# A nanobody meets the ribonuclease P protein

Picture a phenylalanine on a helix, an aromatic ring in a neighborhood rich in arginine and lysine. It belongs to our target, the protein component of bacterial ribonuclease P, the enzyme that trims precursor tRNAs.

Here is the target: MPSQCFSKVRRLRRRGEFKRVFDLALRTHGRFLSVLMAPNEMGASRLGIVASRKLGDAVRRNRAKRLIREVFRKSSPLLFKSAVDLVVIPRRELFDATYPSLENDFLSAVKRCVARLPADGTR

And here is our starting nanobody: EVQLVESGGGLVQPGRSLTLSCAASGFTSGDSFMGWYRQAPGKQRELVAAIIDDMIFYADSVKGRFTISRDNAKNSIYLQMNSLRPEDTALYYCAAEDFIDSGKRYWGQGTQVTVSS

Predicted starting complex, target first:
């Protein structure tokens, strides 16, 4: 049971869920990715990814998405006191990153967003 | 040097239409975030409409009345505002955010829209 709970990544799927994050989000730009974060009431953190066509073809964009899902999965239990919705936008430099440097960049960006969440940061 | 230049604001009667334009220079808007924000006196700036990649967003208060569009050849976005109401009166700002390369957000100087009889 515990391994199944930790292996599944929850995703933002609907346009309205993305819109809420873009409306409300605290934004942080790292070296390899940008993070938009908004608190949610769903009981678990969720991930949306916007991989621009400027990054390249579908193969490159899907590779970026896979890397971001993995970083989120490995990191998400440690990141938040309360559940958040994240939209992550890969930057062009992401394809030059080693995995540890990408993970550090993600954690740093998330920490900066979390540090800016006051009692009503959902707004 | 990045510049965003808004135009198309003015004084109009309720129920009429306006089109706002925002031309970007020094910034390739392509699939980047671009959007329209507005700020009425004494209120916080709010997102009105935005485009990122293929996704388009609208504030609930303008959905069905406003349409955002992008012309990549002209490096510009537009806001078609139909059925204007007095509560749409605000200073409208163009914003661009380069999530891909610079990681910076840019703002125009704003264009005033006033809806009154």
């Amino acid at each position: 049971m515990p391994s199944q709970c930790f292996s599944k990544v929850r995703r933002l799927r609907r346009r309205g869920e993305f819109k809420r994050v873009f409306d409300l989000a605290l934004r942080t730009h790292g070296r390899f990715l940008s993070v938009l974060m908004a608190p949610n009431e769903m009981g678990a953190s969720r991930l949306g990814i916007v991989a621009s066509r400027k990054l390249g073809d579908a193969v490159r964009r899907n590779r970026a998405k896979r890397l971001i899902r993995e970083v989120f999965r490995k990191s998400s239990p440690l990141l938040f006191k309360s559940a958040v919705d994240l939209v992550v936008i890969p930057r062009r430099e992401l394809f030059d990153a080693t995995y540890p440097s990408l993970e550090n960049d993600f954690l740093s960006a998330v920490k900066r967003c979390v540090a800016r969440l006051p009692a009503d940061g959902t707004r | 040097e990045v510049q965003l230049v808004e135009s198309g604001g003015g004084l109009v009667q309720p129920g009429r239409s306006l089109t706002l334009s925002c031309a970007a220079s020094g910034f390739t808007s392509g699939d980047s975030f671009m959007g329209w924000y507005r700020q009425a006196p004494g209120k916080q700036r709010e997102l009105v409409a935005a485009i990122i990649d293929d996704m388009i967003f609208y504030a609930d208060s303008v959905k069905g009345r406003f349409t955002i569009s992008r012309d990549n050849a002209k490096n510009s976005i537009y806001l078609q505002m139909n059925s204007l109401r007095p509560e749409d009166t605000a200073l409208y700002y163009c914003a661009a955010e380069d999530f891909i390369d610079s990681g910076k957000r840019y703002w125009g100087q704003g264009t005033q829209v006033t809806v009154s009889s």

That phenylalanine is target F22; we number sequentially along each chain, without an antibody scheme. Every structure and outcome here is computed, not measured. Each candidate carries one swap in the binder and is compared with the parent, the best design so far, which only an improvement replaces.

## 1. I100Y

I100Y, in CDR3: predicted binding deteriorates versus the parent. Neither design settles into a reliable pose, so we have no contacts to explain why. We keep isoleucine.

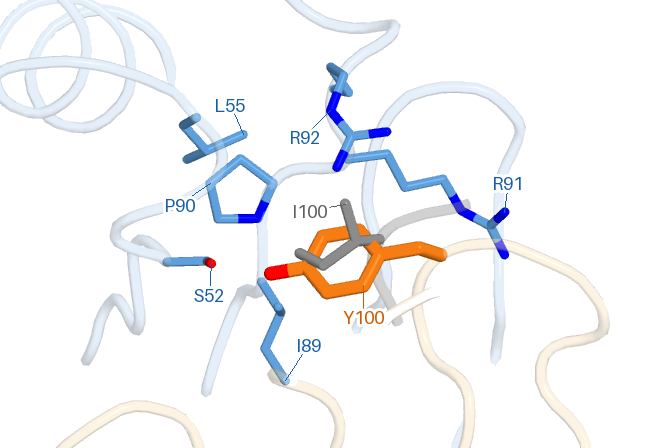
I100Y, with the old side chain gray, the new one orange, and target residues, including S52, L55 and R92, blue. The close-ups each come from a single predicted structure, whose polar contacts are dashed; a bond that most other predictions lack is treated as absent in the text.

## 2. G103Q

Modeling suggests that, upon G103Q, the binder loses affinity. Glutamine adds a polar side chain to CDR3, but with both poses uncertain, the cause stays open. Glycine remains.

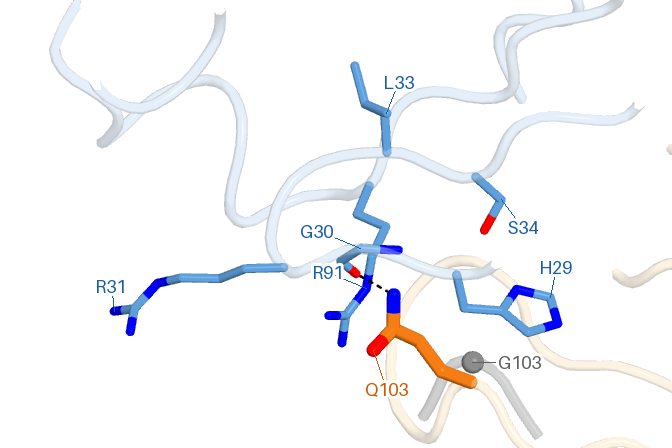
G103Q near target H29, S34 and R91.

## 3. F57I

Consider F57I, in CDR2. Relative to the parent, predicted affinity is essentially unchanged. Trading the ring for a branched chain leaves the pose unresolved, and we stay with the parent.

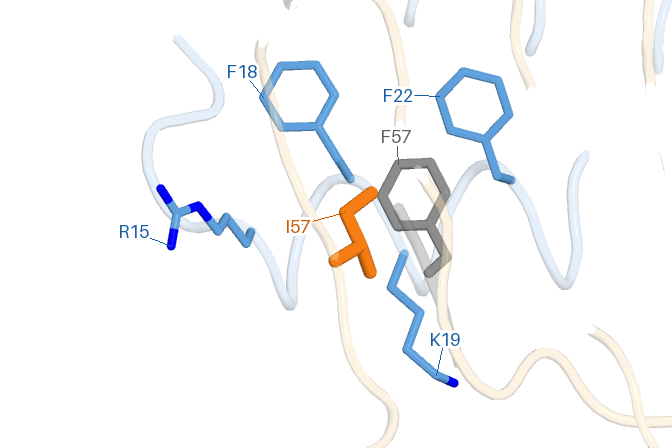
F57I beside target R15, F18, K19 and F22.

## 4. F57L

In the model, F57L renders the binder far stickier toward the target. Now we have a credible pose, with L57 resting against R15, F18 and K19 on a target helix.

Arginine and lysine have greasy stems, so this patch can suit a hydrophobic partner. But phenylalanine and isoleucine are hydrophobic too, so leucine's advantage is presumably shape: it is smaller than the first and branches farther out than the second. This candidate becomes the parent.

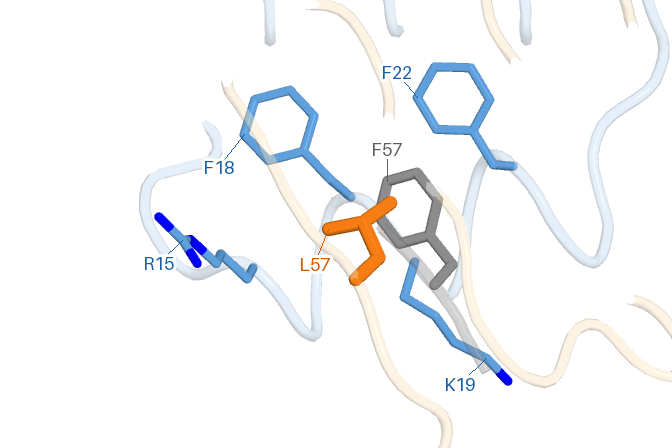
F57L beside target R15, F18, K19 and F22.

## 5. D101Y

D101Y: computed binding weakens versus the parent. In CDR3, D101 makes a salt bridge with target R92 and a backbone hydrogen bond to R91. Tyrosine keeps that bond but merely leans on R92, while binder I56 and F99 lose backbone hydrogen bonds. Packing seems a poor substitute for charge, so aspartate stays.

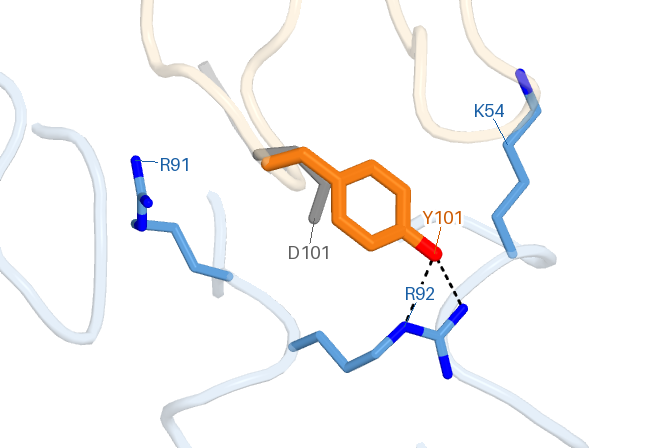
D101Y with target K54, R91 and R92.

## 6. E97D

Modeling suggests that E97D costs the binder affinity. This CDR3 glutamate both lies against target R27 and pairs with its charge; aspartate, one carbon shorter, keeps only the salt bridge. Elsewhere, CDR1 gains contacts and CDR2 loses some, so reach may be only part of the explanation. We keep glutamate.

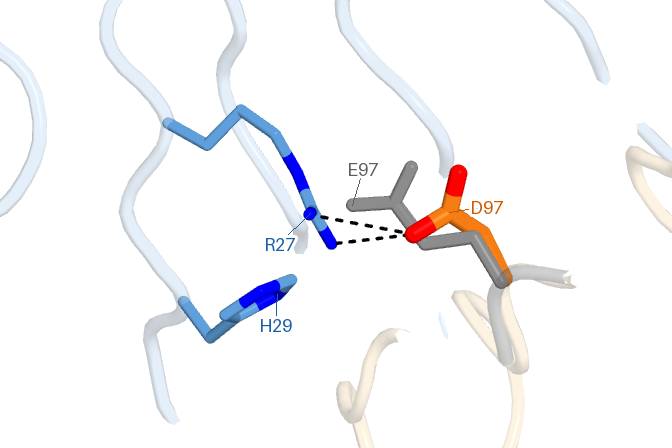
E97D with target R27 and H29.

## 7. I100G

Consider I100G. Predicted affinity falls far below the parent's. I100 nestles against target S52, L55 and R92, and with glycine no dependable pose remains. Removing the side chain probably leaves a gap and loosens CDR3. We set this swap aside.

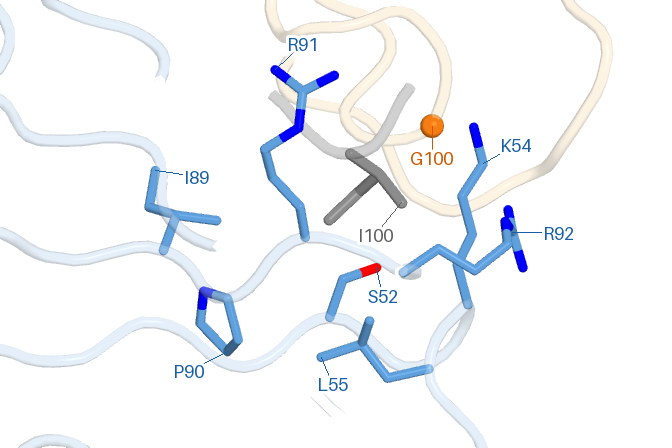
I100G, laid onto the parent's pose, near target S52, L55 and R92.

## 8. I100L

I100L leaves the modeled binder about as sticky as before. Leucine keeps isoleucine's neighbors, adds target K54 and makes a backbone-to-backbone hydrogen bond with R92, while binder F99 loses its bond to target S34. Given tyrosine and glycine, this position apparently prefers a medium aliphatic chain. The parent keeps I100.

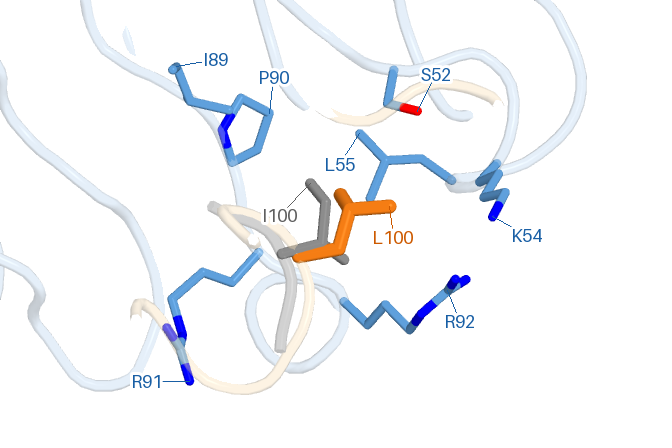
I100L among target S52, K54, L55 and R92.

## 9. D53T

D53T: predicted binding deteriorates sharply. In CDR2, D53 sits against target S52 and R53, engaging both the charge and the backbone of that arginine. Threonine is neutral and branches close to the backbone, so it likely cannot reproduce this grip. The pose becomes uncertain, and we retain aspartate.

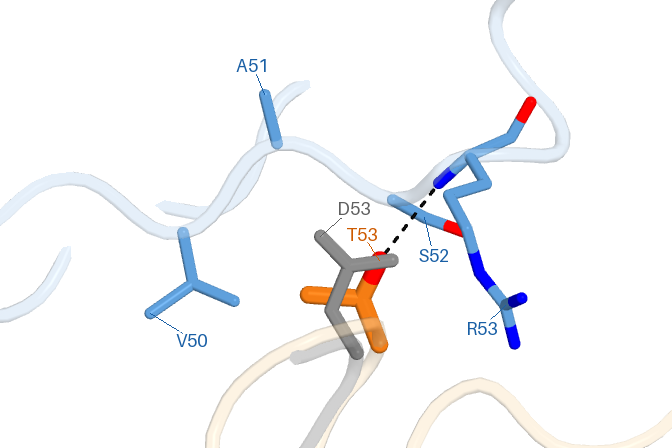
D53T beside target V50, A51, S52 and R53.

## 10. F99S

Modeling suggests that, upon F99S, the binder loses much of its affinity. Here we return to target F22: binder F99 reaches from CDR3 to meet it, along with H29, S34, L36 and I89 on the target's strands. Small, polar serine presumably cannot cover this largely hydrophobic surface, and no clear pose emerges. F99 stays.

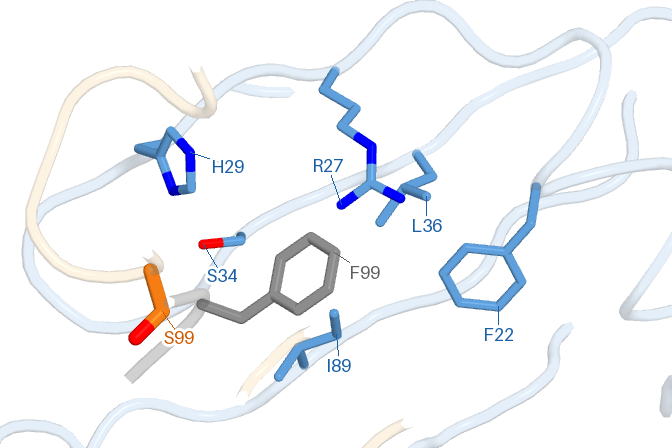
F99S among target F22, H29, S34, L36 and I89.

## 11. F99E

Now take F99E. Relative to the parent, predicted affinity is greatly lowered, again without a trustworthy pose. You might expect a basic target to welcome an acid, but the ring's neighbors include target F22, L36 and I89, where burying a charge is probably costly. We keep the ring.

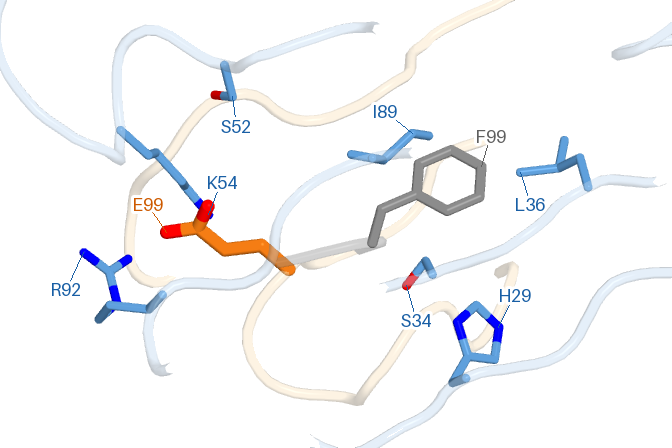
F99E, laid onto the parent's pose, near target H29, S34, L36 and I89.

## 12. M55S

M55S is predicted to render the binder far less sticky. M55, in CDR2, touches the ring of target F18; with serine, the binder cannot be placed reliably. The likely loss is methionine's long, nonpolar reach, so we leave it in place.

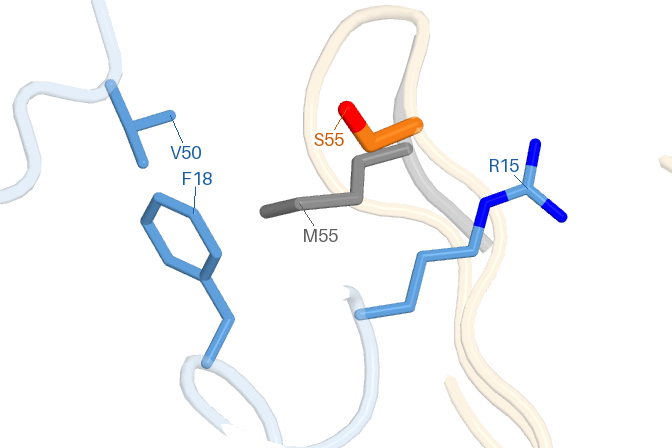
M55S near target R15, F18 and V50.

## 13. D53Y

D53Y: computed binding declines versus the parent. Tyrosine gives up the salt bridge and hydrogen bond to target R53 and lies against V50, A51, S52 and I89, while contacts shift at binder M55 and I100. The new packing may explain why it fares less badly than threonine, but aspartate remains our residue.

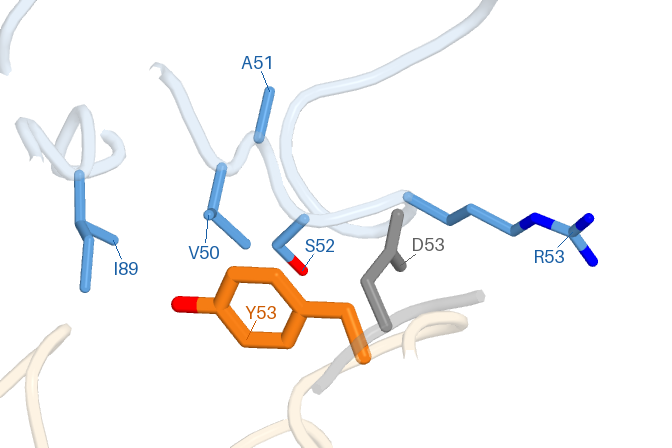
D53Y among target V50, A51, S52, R53 and I89.

## 14. G103L

Modeling suggests that, upon G103L, the binder gains affinity. Glycine offers a backbone hydrogen bond to target H29; leucine instead presses against H29 and R91. That packing seems to outweigh the backbone bonds lost at binder F99 and D101. Glutamine's setback, though in an earlier parent, hints that nonpolar character matters. We carry L103 forward.

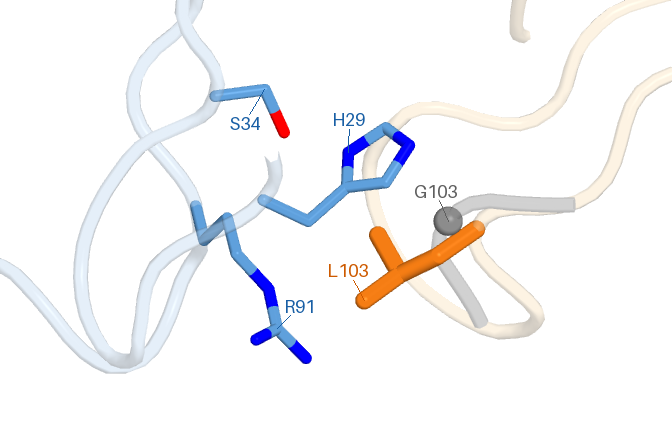
G103L with target H29, S34 and R91.

## 15. D101W

Consider D101W. Against our new parent, predicted affinity drops steeply. D101 now pairs with both K54 and R92 of the target, whereas tryptophan yields no convincing pose. As with tyrosine, we lose charge and add bulk, and either could hurt. Aspartate stays.

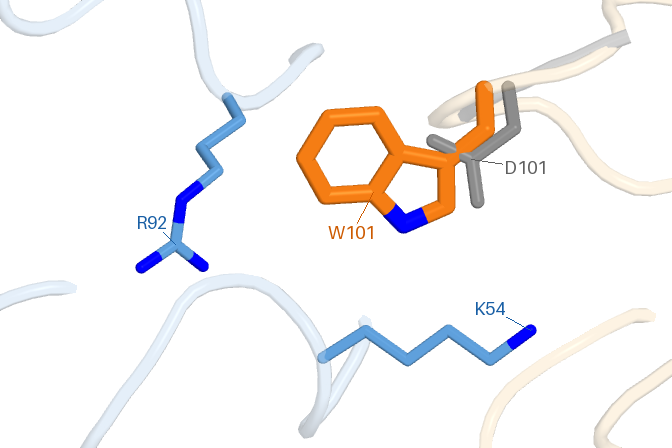
D101W with target K54 and R92.

## 16. I52M

I52M makes the modeled binder stickier. In CDR2, isoleucine contacts target F22 and V50. Methionine keeps only V50, but notice that binder M55 now reaches both. Perhaps the unbranched chain gives its neighbor room to settle. This candidate is our new parent.

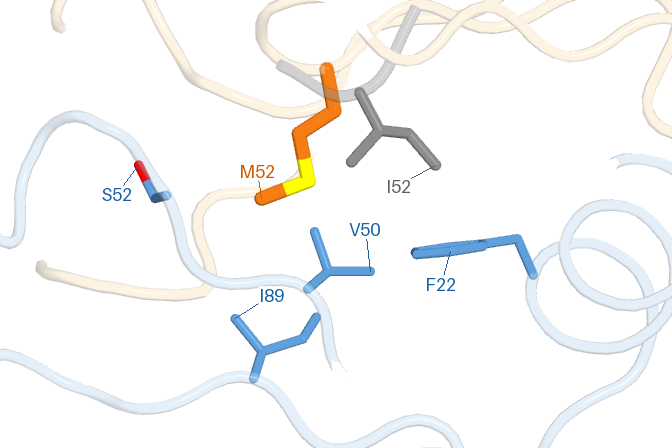
I52M near target F22, V50, S52 and I89.

## 17. S29V

S29V: predicted binding improves over the parent. Neither residue at this CDR1 position makes lasting contact with the target. Elsewhere, binder D53 gains packing against target S52, and binder E97 loses packing against target R27. These contacts don't explain the gain, which may be indirect. We carry V29 forward.

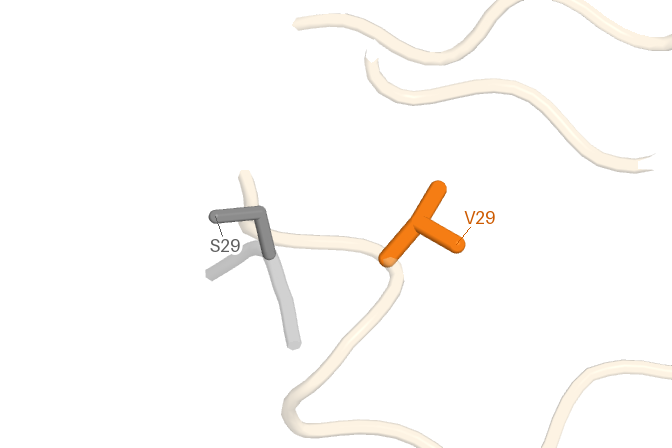
S29V, with no target residue close enough to draw.

## 18. M55V

Modeling suggests a large loss of affinity upon M55V. Methionine spans target F22 and V50, while valine only grazes V50, and binder L47 also loses touch with F22. Taken with serine, this suggests that the position needs length, and greasiness alone won't do. We keep methionine.

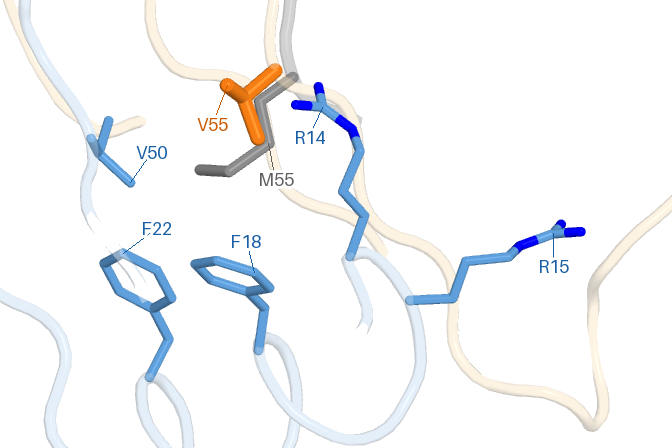
M55V near target F18, F22 and V50.

## 19. L57H

Consider L57H. Predicted affinity is far lower than the parent's. Leucine covers target R15, F18, K19 and F22. Histidine hydrogen-bonds to the K19 backbone but lies against only K19 and F22, and binder L47 loses its hold on K19. A polar ring apparently cannot replace leucine's fit, so L57 stays.

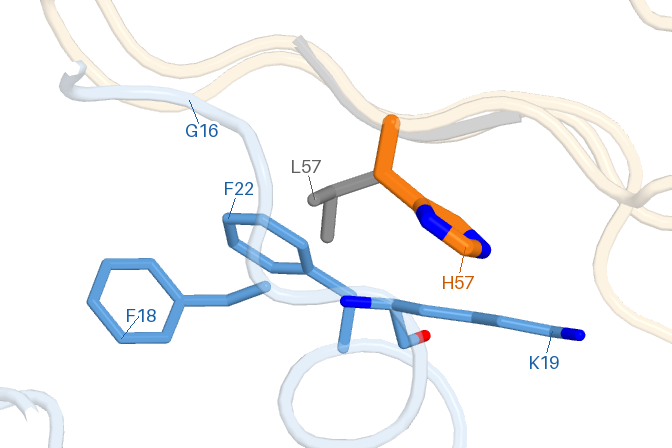
L57H, with the parent laid onto the new pose, beside target F18, K19 and F22.

## What this target wants

The best design carries S29V/I52M/F57L/G103L. It has a confidently modeled interface and is predicted to bind far better than the start.

Here is its sequence: EVQLVESGGGLVQPGRSLTLSCAASGFTVGDSFMGWYRQAPGKQRELVAAIMDDMILYADSVKGRFTISRDNAKNSIYLQMNSLRPEDTALYYCAAEDFIDSLKRYWGQGTQVTVSS

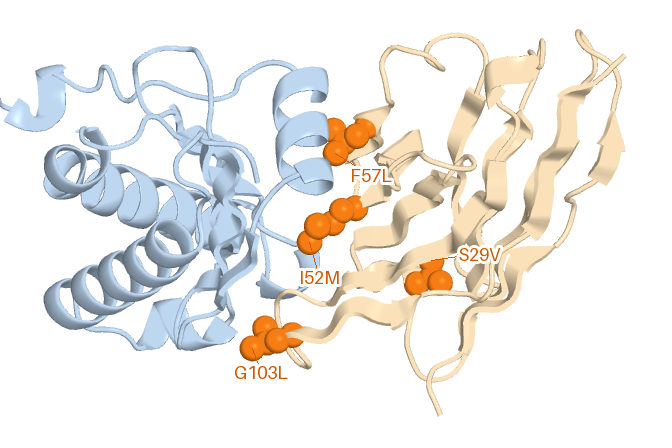
The final complex, with the target pale blue, the binder pale orange, and side chains that differ from the start as orange spheres.

So what do the predictions favor? First, well-fitted hydrophobic side chains around target F22. On the binder, that means phenylalanine at 99, leucine at 57, and long, flexible methionines at 52 and 55, with F33 and framework L47 also touching the target's ring. Farther along CDR3, they favor isoleucine or leucine at 100 and leucine at 103. Valine at 29 helps for reasons we cannot see.

Second, they favor acids facing the target's basic residues: binder D53 for target R53, E97 for target R27, and D101 for target K54 and R92. Binder D98 also pairs with K54, though no candidate tests it.

And they advise against trading the acids at 53 and 101 for aromatic bulk, shortening the side chains at 55, 97 or 100, or putting polar groups into the hydrophobic center. Even among greasy residues, shape counts: at 57, the predictions favor leucine far above its isomer, isoleucine.